One acidic side chain, an aspartate, stands out on a patch of target surface made mostly of leucine, proline and serine. The patch belongs to the SWIM-type domain-containing protein from Triparma, and the binder is a 66-residue minibinder. Structures and outcomes alike are computed: nothing here has been tested at the bench, so each effect is a model's prediction.

Target sequence: MSSPCPPIPSSPLSLIKSYTSSPSPLPPQTYLSKISSLLPPSTLQVLDDPCSLIRYVSMESGRVCWVVKGYVVVGDWCGCKSYLHGRGEGCKHIYAKYASLGLSNLQTNPLTLHSTVEIPDLEFGQMIDRTLQKS

Starting binder sequence: SEEERQKEIKITEKEIKEIEEVLKEKDYGKMAPNISKFYPKEKDRNLWFRVLLRYTKEYLKALKAQ

In silico complex, binder last:
């Protein structure tokens, strides 16, 4: 009888990312309820502020980053102190990004929960450079 | 279809009114029976419903703009 080696349980970040990419439509209340165990109150505070999530798209290259409450988020990296001093477990800004994407993907245009701003590649790079230098 | 869109608009409008009533009366368990398991503090349950309300209102705008 062999002992199975089950996968290490998914982190909260991995789980919310998987819900973000799910193609199944769910009513908004059902979806938010389903992810509630993954959303600490600090993430809810970010989501409650309508001006707190902005998606930036680089005009020429199509690169994307987000600014969440003034902090730059690129993929699973964030320029806030909590992320930079953490153990790669995410931060409220990263969780808020993924929750917003998941809520938007169910039945809405992504622009309904956040602003999308197109900027030149140069400005995009400057924004990233400033964040990396400050971190 | 247009018929499905109009039905979804009416459902969403009803949901918004229900969320607003829960926020007014603080009867969070009525719409989200397990909410206190995730958010034991009332202020956090209130915050959850405020987030739901904002998302649902934006969804309604998107439906009407189609």
């Amino acid at each position: 009888m062999s002992s199975p080696c089950p996968p290490i349980p998914s982190s909260p970040l991995s789980l919310i990312k998987s819900y973000t990419s799910s193609p199944s439509p769910l009513p908004p209340q059902t979806y938010l309820s389903k992810i509630s165990s993954l959303l600490p109150p600090s993430t809810l505070q970010v989501l409650d502020d309508p001006c707190s999530l902005i998606r930036y798209v680089s005009m020429e290259s199509g690169r994307v980053c987000w600014v969440v409450k003034g902090y730059v988020v690129v993929g699973d990296w964030c320029g806030c102190k909590s992320y930079l001093h953490g153990r790669g477990e995410g931060c409220k800004h990263i969780y808020a990004k993924y929750a917003s994407l998941g809520l938007s993907n169910l039945q809405t245009n992504p622009l309904t929960l956040h602003s999308t701003v197109e900027i030149p590649d140069l400005e995009f790079g400057q924004m990233i450079d400033r964040t990396l230098q400050k971190s | 279809s247009e018929e499905e869109r109009q039905k979804e608009i009416k459902i969403t409008e009803k949901e918004i009114k229900e969320i607003e009533e829960v926020l007014k009366e603080k009867d969070y368990g009525k719409m989200a029976p397990n909410i206190s398991k995730f958010y034991p503090k009332e202020k956090d349950r209130n915050l959850w419903f405020r987030v739901l309300l904002r998302y649902t209102k934006e969804y309604l705008k998107a439906l009407k703009a189609q």

The aspartate is the target's D48. In the starting model, the binder's R50 forms a salt bridge with it, and V51 packs against it and the target's L47. Both sit on the binder's second helix, which supplies most of the interface. Along the same helix, L47 meets the target's L44, Q45 and D48; W48 packs on L32 and L44 and hydrogen-bonds to S36; L52 rests on P28, Q29 and L32; and Y55 reaches P28, L103 and L113. R54 hydrogen-bonds to the target's backbone at L47 and packs on P50. The loop before the helix adds F38, against S36 and S37, and Y39, which packs on P41 and L44 while hydrogen-bonding to the backbone of S36 and L39.

Each step below makes two swaps in the best design so far. Before reading on, try guessing the result from the chemistry.

**Step 1: L47F and E58R**

Both swaps are on the binder's second helix. L47 packs on the target's L44, Q45 and D48, and E58 lies against L113. One swap brings in a bulky aromatic ring, the other reverses a charge.

The pair underperforms in silico by a wide margin, so the starting design remains the best so far. The model no longer places either new side chain with confidence. Phenylalanine is larger than leucine and may not fit the same space, but the two swaps came together and the blame can't be divided.

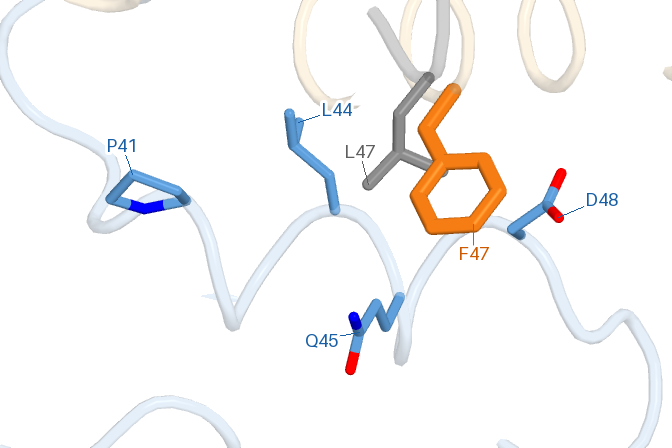
Close-up of L47F, with the old side chain in gray, the new one in orange and the target's P41, L44, Q45 and D48 in blue. The close-ups each come from a single predicted structure, whose polar contacts are dashed; the text follows the consensus of the predictions, so the two can differ.

**Step 2: E15T and F38Y**

E15, on the binder's first helix, has no steady contact with the target. F38, in the loop, packs on the target's S36 and S37. Tyrosine keeps the ring of phenylalanine and adds a hydroxyl.

This pair outperforms in silico, and both swaps are carried forward in a new best design so far. Y38 still packs on S36 and S37, while T15 only grazes Q29. The clearer changes lie elsewhere: the binder's Y55 now packs on and hydrogen-bonds to the target's S100, and R54 gains contact with L113. Those added contacts may account for the gain, though which swap prompts them is unclear.

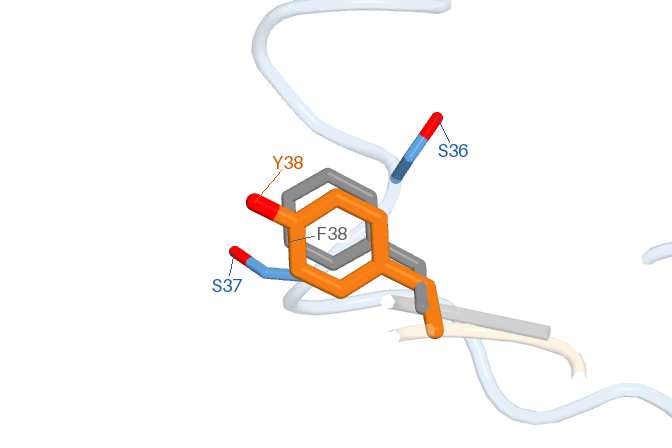
Close-up of F38Y beside the target's S36 and S37.

**Step 3: D44N and E58I**

D44, at the binder's second helix, packs on the target's P41, and E58 on L113. Each swap removes a negative charge; isoleucine also brings a greasy side chain to a greasy neighbor.

The result is predicted to be neutral, and neither swap is kept. N44 holds the contact with P41, while I58 touches L113 only lightly. Asparagine is close to aspartate in size, which probably explains why the P41 contact survives.

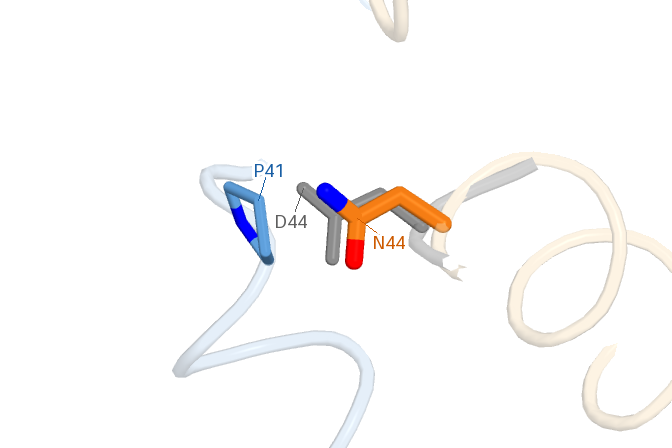
Close-up of D44N beside the target's P41.

**Step 4: V51T and A62K**

V51 packs on the target's L44, L47 and D48 from the middle of the binder's second helix. A62, near the helix's far end, has no steady target contact. Threonine is about valine's size but more polar.

The pair is predicted to destabilize the complex severely, and the best design so far stands. Neither new residue has a trustworthy position in the model. A polar group facing two leucines is a plausible cause, but A62K can't be excluded.

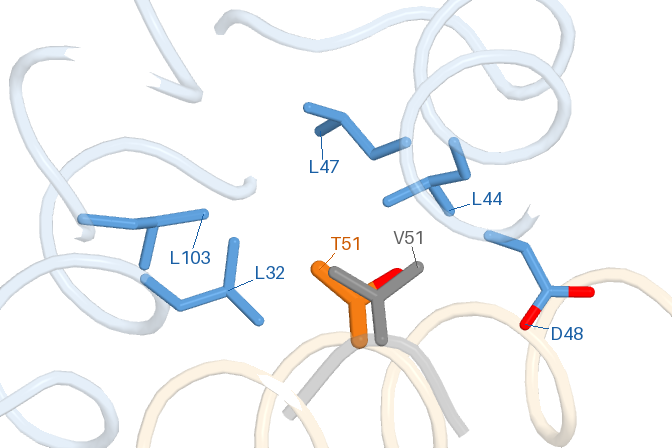
Close-up of V51T, laid onto the earlier design's pose, with the target's L32, L44, L47, D48 and L103.

**Step 5: Y39F and D44E**

The binder's Y39 hydrogen-bonds to the target's backbone at S36 and L39, and packs on P41 and L44. D44 also packs on P41. Phenylalanine retains the ring without the hydroxyl; glutamate retains the charge on a longer side chain.

In silico, this design underperforms badly and is set aside. The predicted interface becomes unreliable at both positions. Phenylalanine can't make the side-chain hydrogen bonds of Y39, a likely contributor, though the step doesn't separate it from D44E.

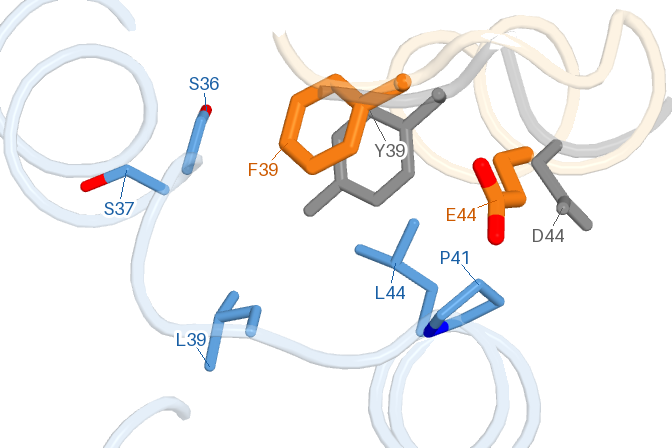
Close-up of Y39F and D44E, laid onto the earlier design's pose, with the target's S36, S37, L39, P41 and L44.

**Step 6: R54Q and Y55E**

R54 hydrogen-bonds to the target's backbone at D48 and packs on P50 and L113. Its neighbor Y55 packs on P28, L47, S100, L103 and L113, with a hydrogen bond to S100. The swaps remove a positive charge and replace an aromatic ring with an acid.

Together they are predicted to be strongly deleterious, and neither is carried forward. No dependable placement emerges for Q54 or E55. A negative charge among so many greasy target residues is a probable problem, with the loss of R54 as a possible second one.

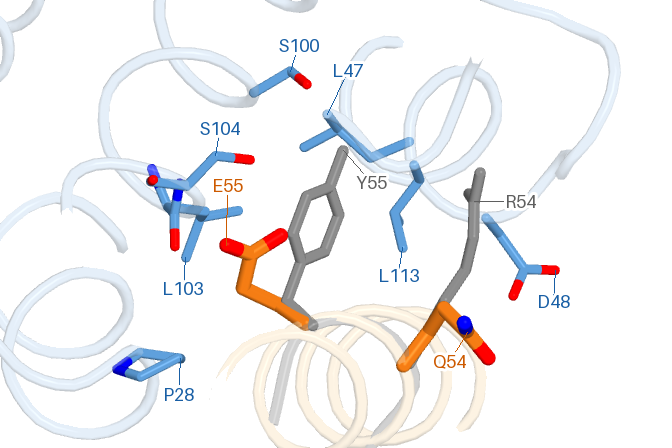
Close-up of Y55E and R54Q, laid onto the earlier design's pose, with the target's P28, L47, D48, S100, L103, S104 and L113.

**Step 7: R54A and Q66M**

R54 is again the contact residue, bonded to the backbone of the target's D48 and packed on P50 and L113. Q66, at the binder's end, has no steady contact. Alanine trims R54 to a small stub.

The model predicts a large destabilization, leaving the best design so far unchanged. A54 and M66 both lack a confident position. Since Q66 was not touching the target, suspicion falls on R54A: alanine's side chain can neither hydrogen-bond nor reach as far.

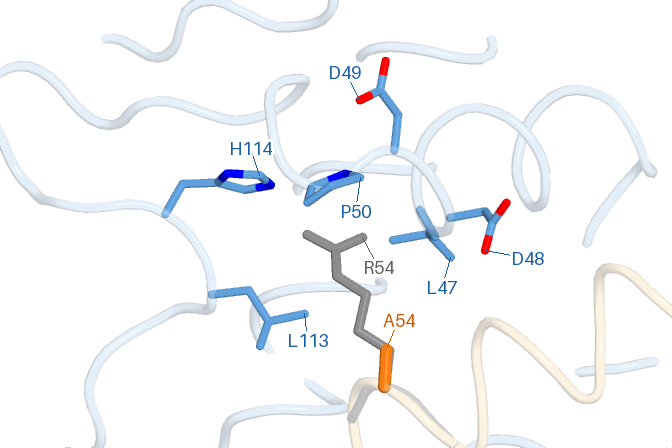
Close-up of R54A, laid onto the earlier design's pose, with the target's L47, D48, D49, P50, L113 and H114.

**Step 8: Y39L and D44S**

Y39 contributes hydrogen bonds to the target's backbone at S36 and L39 and packing on P41 and L44; D44 packs on P41. Leucine offers grease without a ring or hydroxyl, and serine is small and uncharged.

This combination underperforms in silico by a large margin and is dropped. The model can't settle the new contacts. Leucine, like phenylalanine in step 5, lacks the group needed for Y39's hydrogen bonds, which may matter here too.

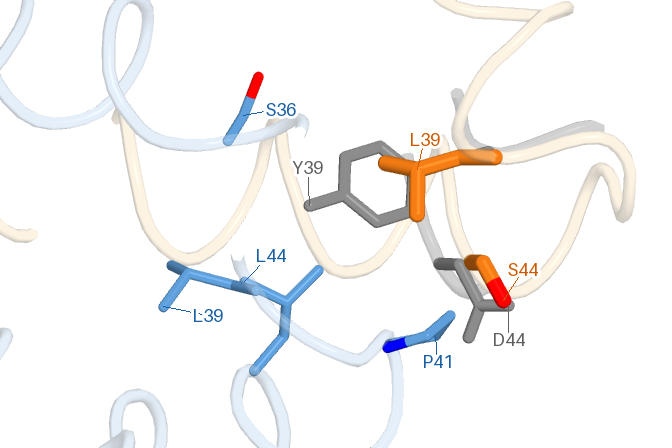
Close-up of Y39L and D44S with the target's S36, L39, P41 and L44.

**Step 9: Y55L and E58R**

The binder's Y55 packs on the target's P28, L47, S100, L103 and L113 and hydrogen-bonds to S100. E58, further along the helix, packs on L113. Leucine suits greasy neighbors but has no polar group.

The outcome is predicted to be strongly deleterious, so Y55 and E58 stay. Where L55 and R58 would sit is left uncertain. Losing the bond to S100 may contribute, but E58R is an equally open suspect.

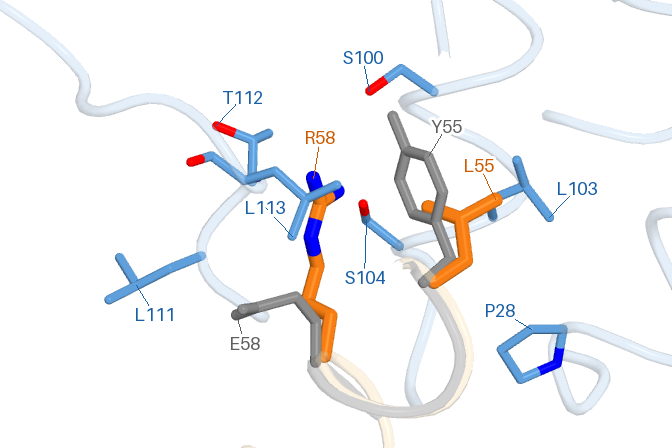
Close-up of Y55L and E58R, laid onto the earlier design's pose, with the target's P28, S100, L103, S104, L111, T112 and L113.

**Step 10: A32M and D44E**

A32, in the binder's loop, has no steady target contact, and D44 packs on P41. Methionine adds length and grease; glutamate returns at position 44, this time with Y39 intact.

The pair is predicted to make essentially no difference, and it isn't adopted. E44 still packs on P41, and M32 makes a faint contact with S36. Since D44E is tolerated here, the collapse in step 5 points toward Y39F, or toward the two swaps acting together.

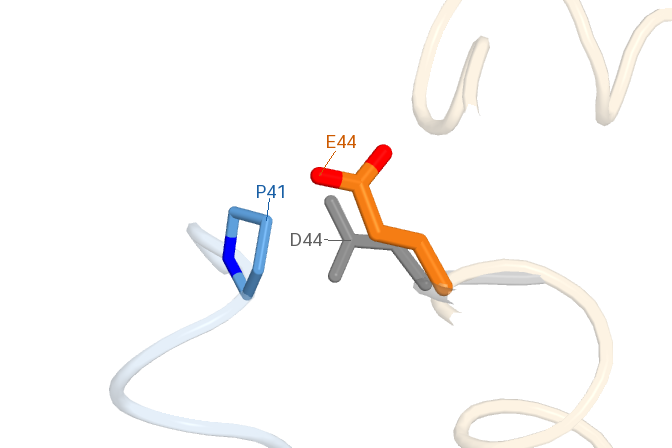
Close-up of D44E beside the target's P41.

**Step 11: Y55L and T56S**

Y55 has its broad packing and its hydrogen bond to the target's S100, while T56 only brushes P28. Leucine is tried again at 55, beside a much milder swap.

Once more the design falls far behind in silico, and the best design so far is retained. This time the contacts can be read: L55 packs on L103, L111 and L113, but contact with P28 and S100 is gone. S56 makes no steady contact, and V51, L52 and R54 each lose a partner. Grease alone apparently doesn't replace tyrosine's mix of ring and hydroxyl.

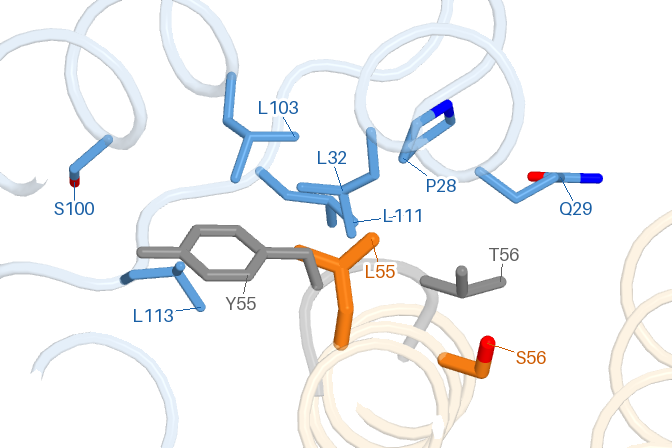
Close-up of Y55L and T56S with the target's P28, Q29, L32, S100, L103, L111 and L113.

**Step 12: Y55W and E58W**

Two tryptophans go into the binder's second helix. Y55 packs on five target residues and hydrogen-bonds to S100; E58 packs on L113. Both replacements are large and aromatic.

The complex is predicted to be heavily destabilized, and neither tryptophan is kept. Their modelled positions can't be trusted. Excess bulk is a reasonable suspicion, shared between the two positions.

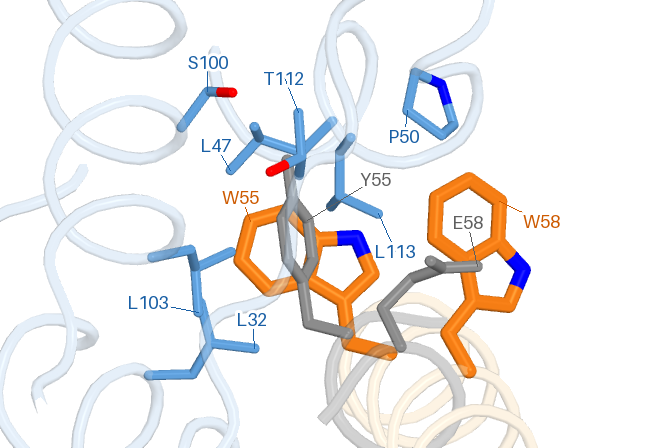
Close-up of Y55W and E58W with the target's L32, L47, P50, S100, L103, T112 and L113.

**Step 13: R54N and Y55H**

R54 holds the target's backbone at D48 and packs on P50 and L113, beside Y55 with its contacts around S100 and L103. Asparagine is shorter and uncharged; histidine is a smaller, more polar ring.

Far worse in silico, this version is discarded. Neither residue finds a confident place against the target. Both swaps give up size, which may weaken the packing, but their effects can't be told apart.

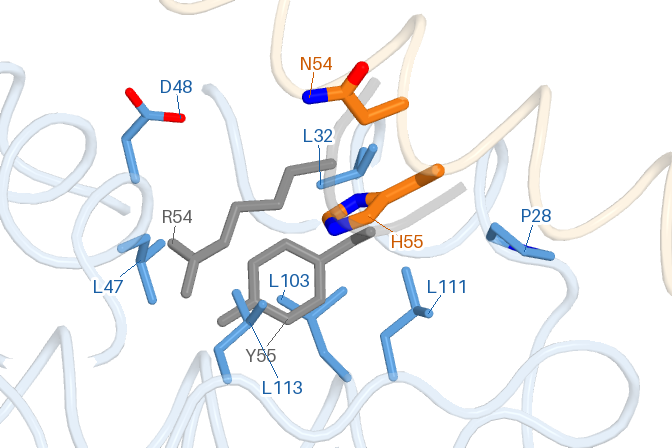
Close-up of Y55H and R54N with the target's P28, L32, L47, D48, L103, L111 and L113.

**Step 14: Y59A and A62P**

Y59, toward the end of the binder's second helix, packs on the target's P27 and P28. A62 has no steady contact. One swap removes a large ring, and the other puts proline into a helix.

Surprisingly or not, the change is predicted to be neutral, and the best design so far remains in place. A59 has only slight contact with Q107 and L111, and P62 with P110. Y39 gains packing on S36, while R54 loses L113. The ring of Y59 therefore seems dispensable, at least in this pairing.

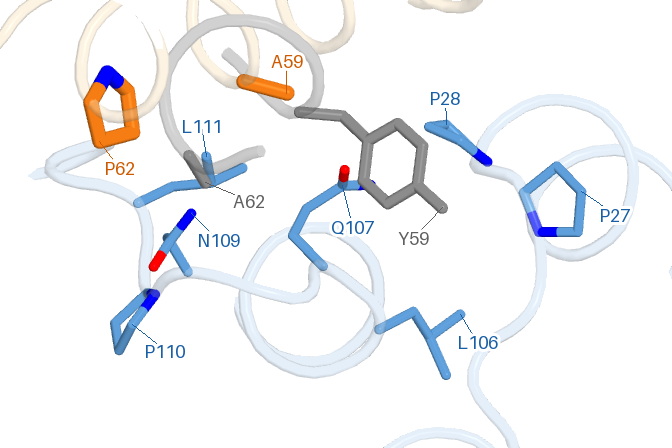
Close-up of Y59A and A62P with the target's P27, P28, L106, Q107, N109, P110 and L111.

**Step 15: Y39W and L47I**

Y39 hydrogen-bonds to the backbone of the target's S36 and L39 and packs on P41 and L44. L47 packs on L44, Q45 and D48. Tryptophan is a bigger ring; isoleucine is a reshaped leucine of the same size.

The pair is predicted to be strongly deleterious and goes no further. The model gives no firm position for W39 or I47. Tryptophan's extra size is the more obvious disturbance, though this step alone doesn't prove it.

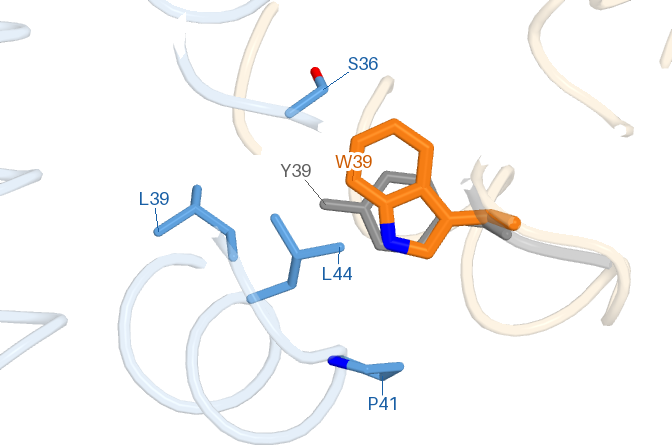
Close-up of Y39W, laid onto the earlier design's pose, with the target's S36, L39, P41 and L44.

**Step 16: R54D and Q66R**

R54, with its hydrogen bond to the target's backbone at D48 and packing on P50 and L113, becomes an acid. Q66, without steady contact, becomes basic.

This design underperforms in silico by a wide margin, and R54 stays. Neither replacement is placed reliably. An acid close to the target's own D48 would be expected to meet repulsion, a likely part of the loss.

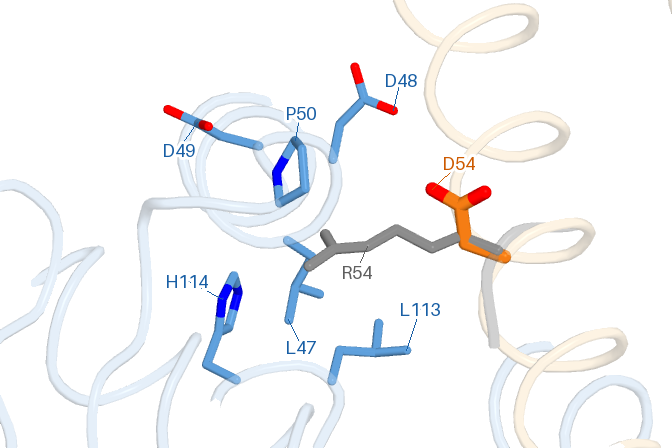
Close-up of R54D, laid onto the earlier design's pose, with the target's L47, D48, D49, P50, L113 and H114.

**Step 17: L47I and K64E**

L47I returns, now with Y39 untouched. L47 packs on the target's L44, Q45 and D48. K64, near the binder's end, has no steady contact, and its charge is reversed.

The pair is predicted to be beneficial, and both swaps join the best design so far. I47 keeps L44 and D48 but loses Q45; E64 still touches nothing steadily. V51, R54 and Y55 each lose a contact as well, so the contacts don't explain the gain. The result does show that I47 can be accommodated, which shifts suspicion for step 15 toward Y39W.

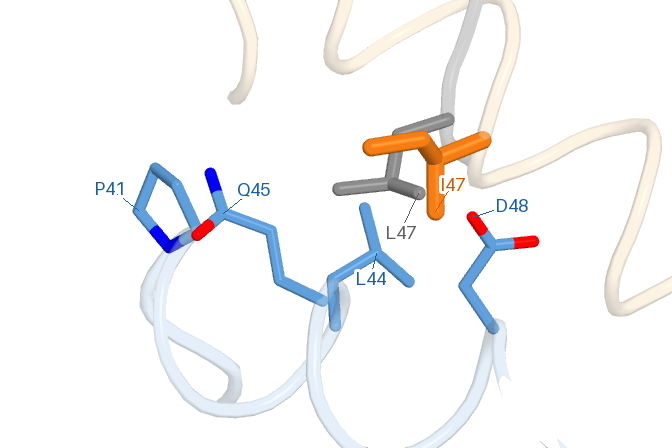
Close-up of L47I with the target's P41, L44, Q45 and D48.

**Step 18: E8F and R54E**

E8, on the binder's first helix, just touches the target's P27. R54 now hydrogen-bonds to the backbone of both L47 and D48 and packs on P50. The swaps add a ring at one site and reverse the charge at the other.

A large destabilization is predicted, and both are rejected. The new side chains have no confident placement. Negative charge near D48 is again a plausible cause, with E8F an unresolved partner.

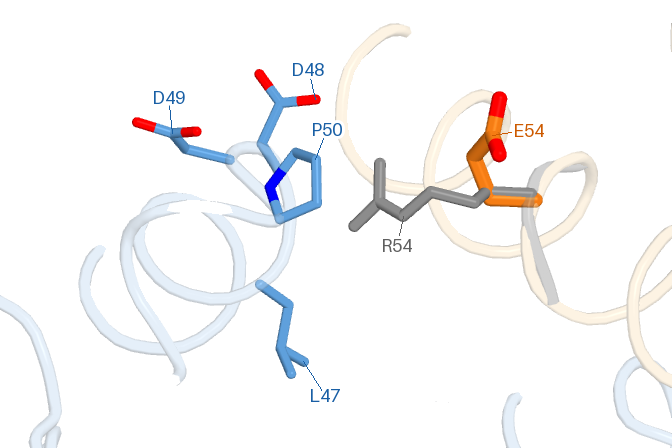
Close-up of R54E, laid onto the earlier design's pose, with the target's L47, D48, D49 and P50.

**Step 19: W48F and R50S**

W48 packs on the target's L32 and L44 and hydrogen-bonds to S36. R50 forms the salt bridge with D48. Phenylalanine keeps an aromatic ring, while serine is small and neutral.

The design is far worse in silico, and the best design so far is unchanged. F48 still packs on L32, S36 and L44, but the hydrogen bond is gone; S50 has only slight contact with D48, and Y55 loses its packing on S100. Losing the salt bridge and a hydrogen bond together probably hurts, in proportions the step can't reveal.

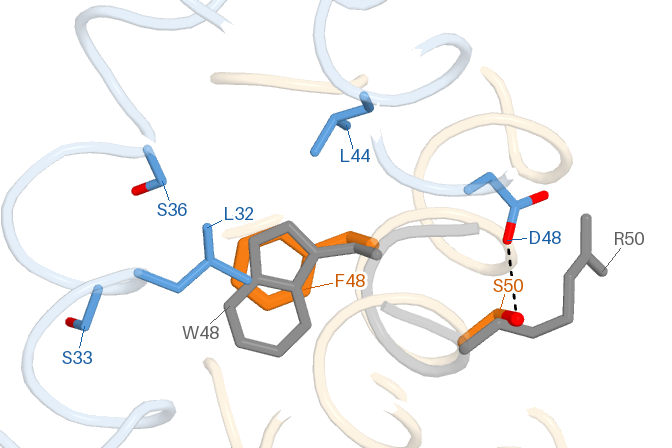
Close-up of W48F and R50S with the target's L32, S33, S36, L44 and D48.

**The final design**

The overall best is the design from step 17, which carries E15T, F38Y, L47I and K64E. It is predicted to outperform the starting design by a large margin.

Final binder sequence: SEEERQKEIKITEKTIKEIEEVLKEKDYGKMAPNISKYYPKEKDRNIWFRVLLRYTKEYLKALEAQ

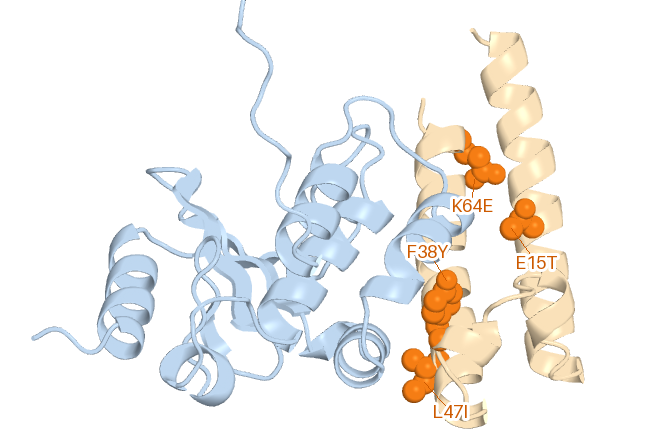
The whole final complex, with the target in pale blue, the binder in pale orange and the side chains that differ from the start as orange spheres.

**What this target wants from a binder**

The predictions favor a second helix that pairs greasy packing with a few well-placed polar groups. Y55 is the most consistent signal: glutamate, leucine, tryptophan and histidine all accompany large losses, so keep the tyrosine, which both packs and bonds to the target's S100. R54 is similar. Glutamine, alanine, asparagine, aspartate and glutamate all fail there, favoring a long, positive side chain that reaches the target's backbone near D48. Every swap at 54 and 55 had a partner, but the pattern holds across different partners.

In the loop, keep Y39; phenylalanine, leucine and tryptophan all fare badly, and D44E alongside one of them proves harmless in another pairing. Y38 beside S36 and S37 belongs to a favorable pair. At 47, a medium-sized greasy residue looks right: isoleucine appears in the best design, while phenylalanine fails alongside E58R. Keep W48 and R50 for L32, L44, S36 and D48, and V51 for the target's leucines, with more caution, because each was tested only once and in company.

Positions 44 and 59 look more forgiving: D44 accepts asparagine or glutamate, and Y59 accepts alanine, in neutral pairs. At 58, isoleucine is tolerated, while arginine and tryptophan appear only in failing pairs. Above all, the predictions advise against placing acids opposite D48, stripping polar groups from Y39 or Y55, or assuming that a bigger ring means a better fit.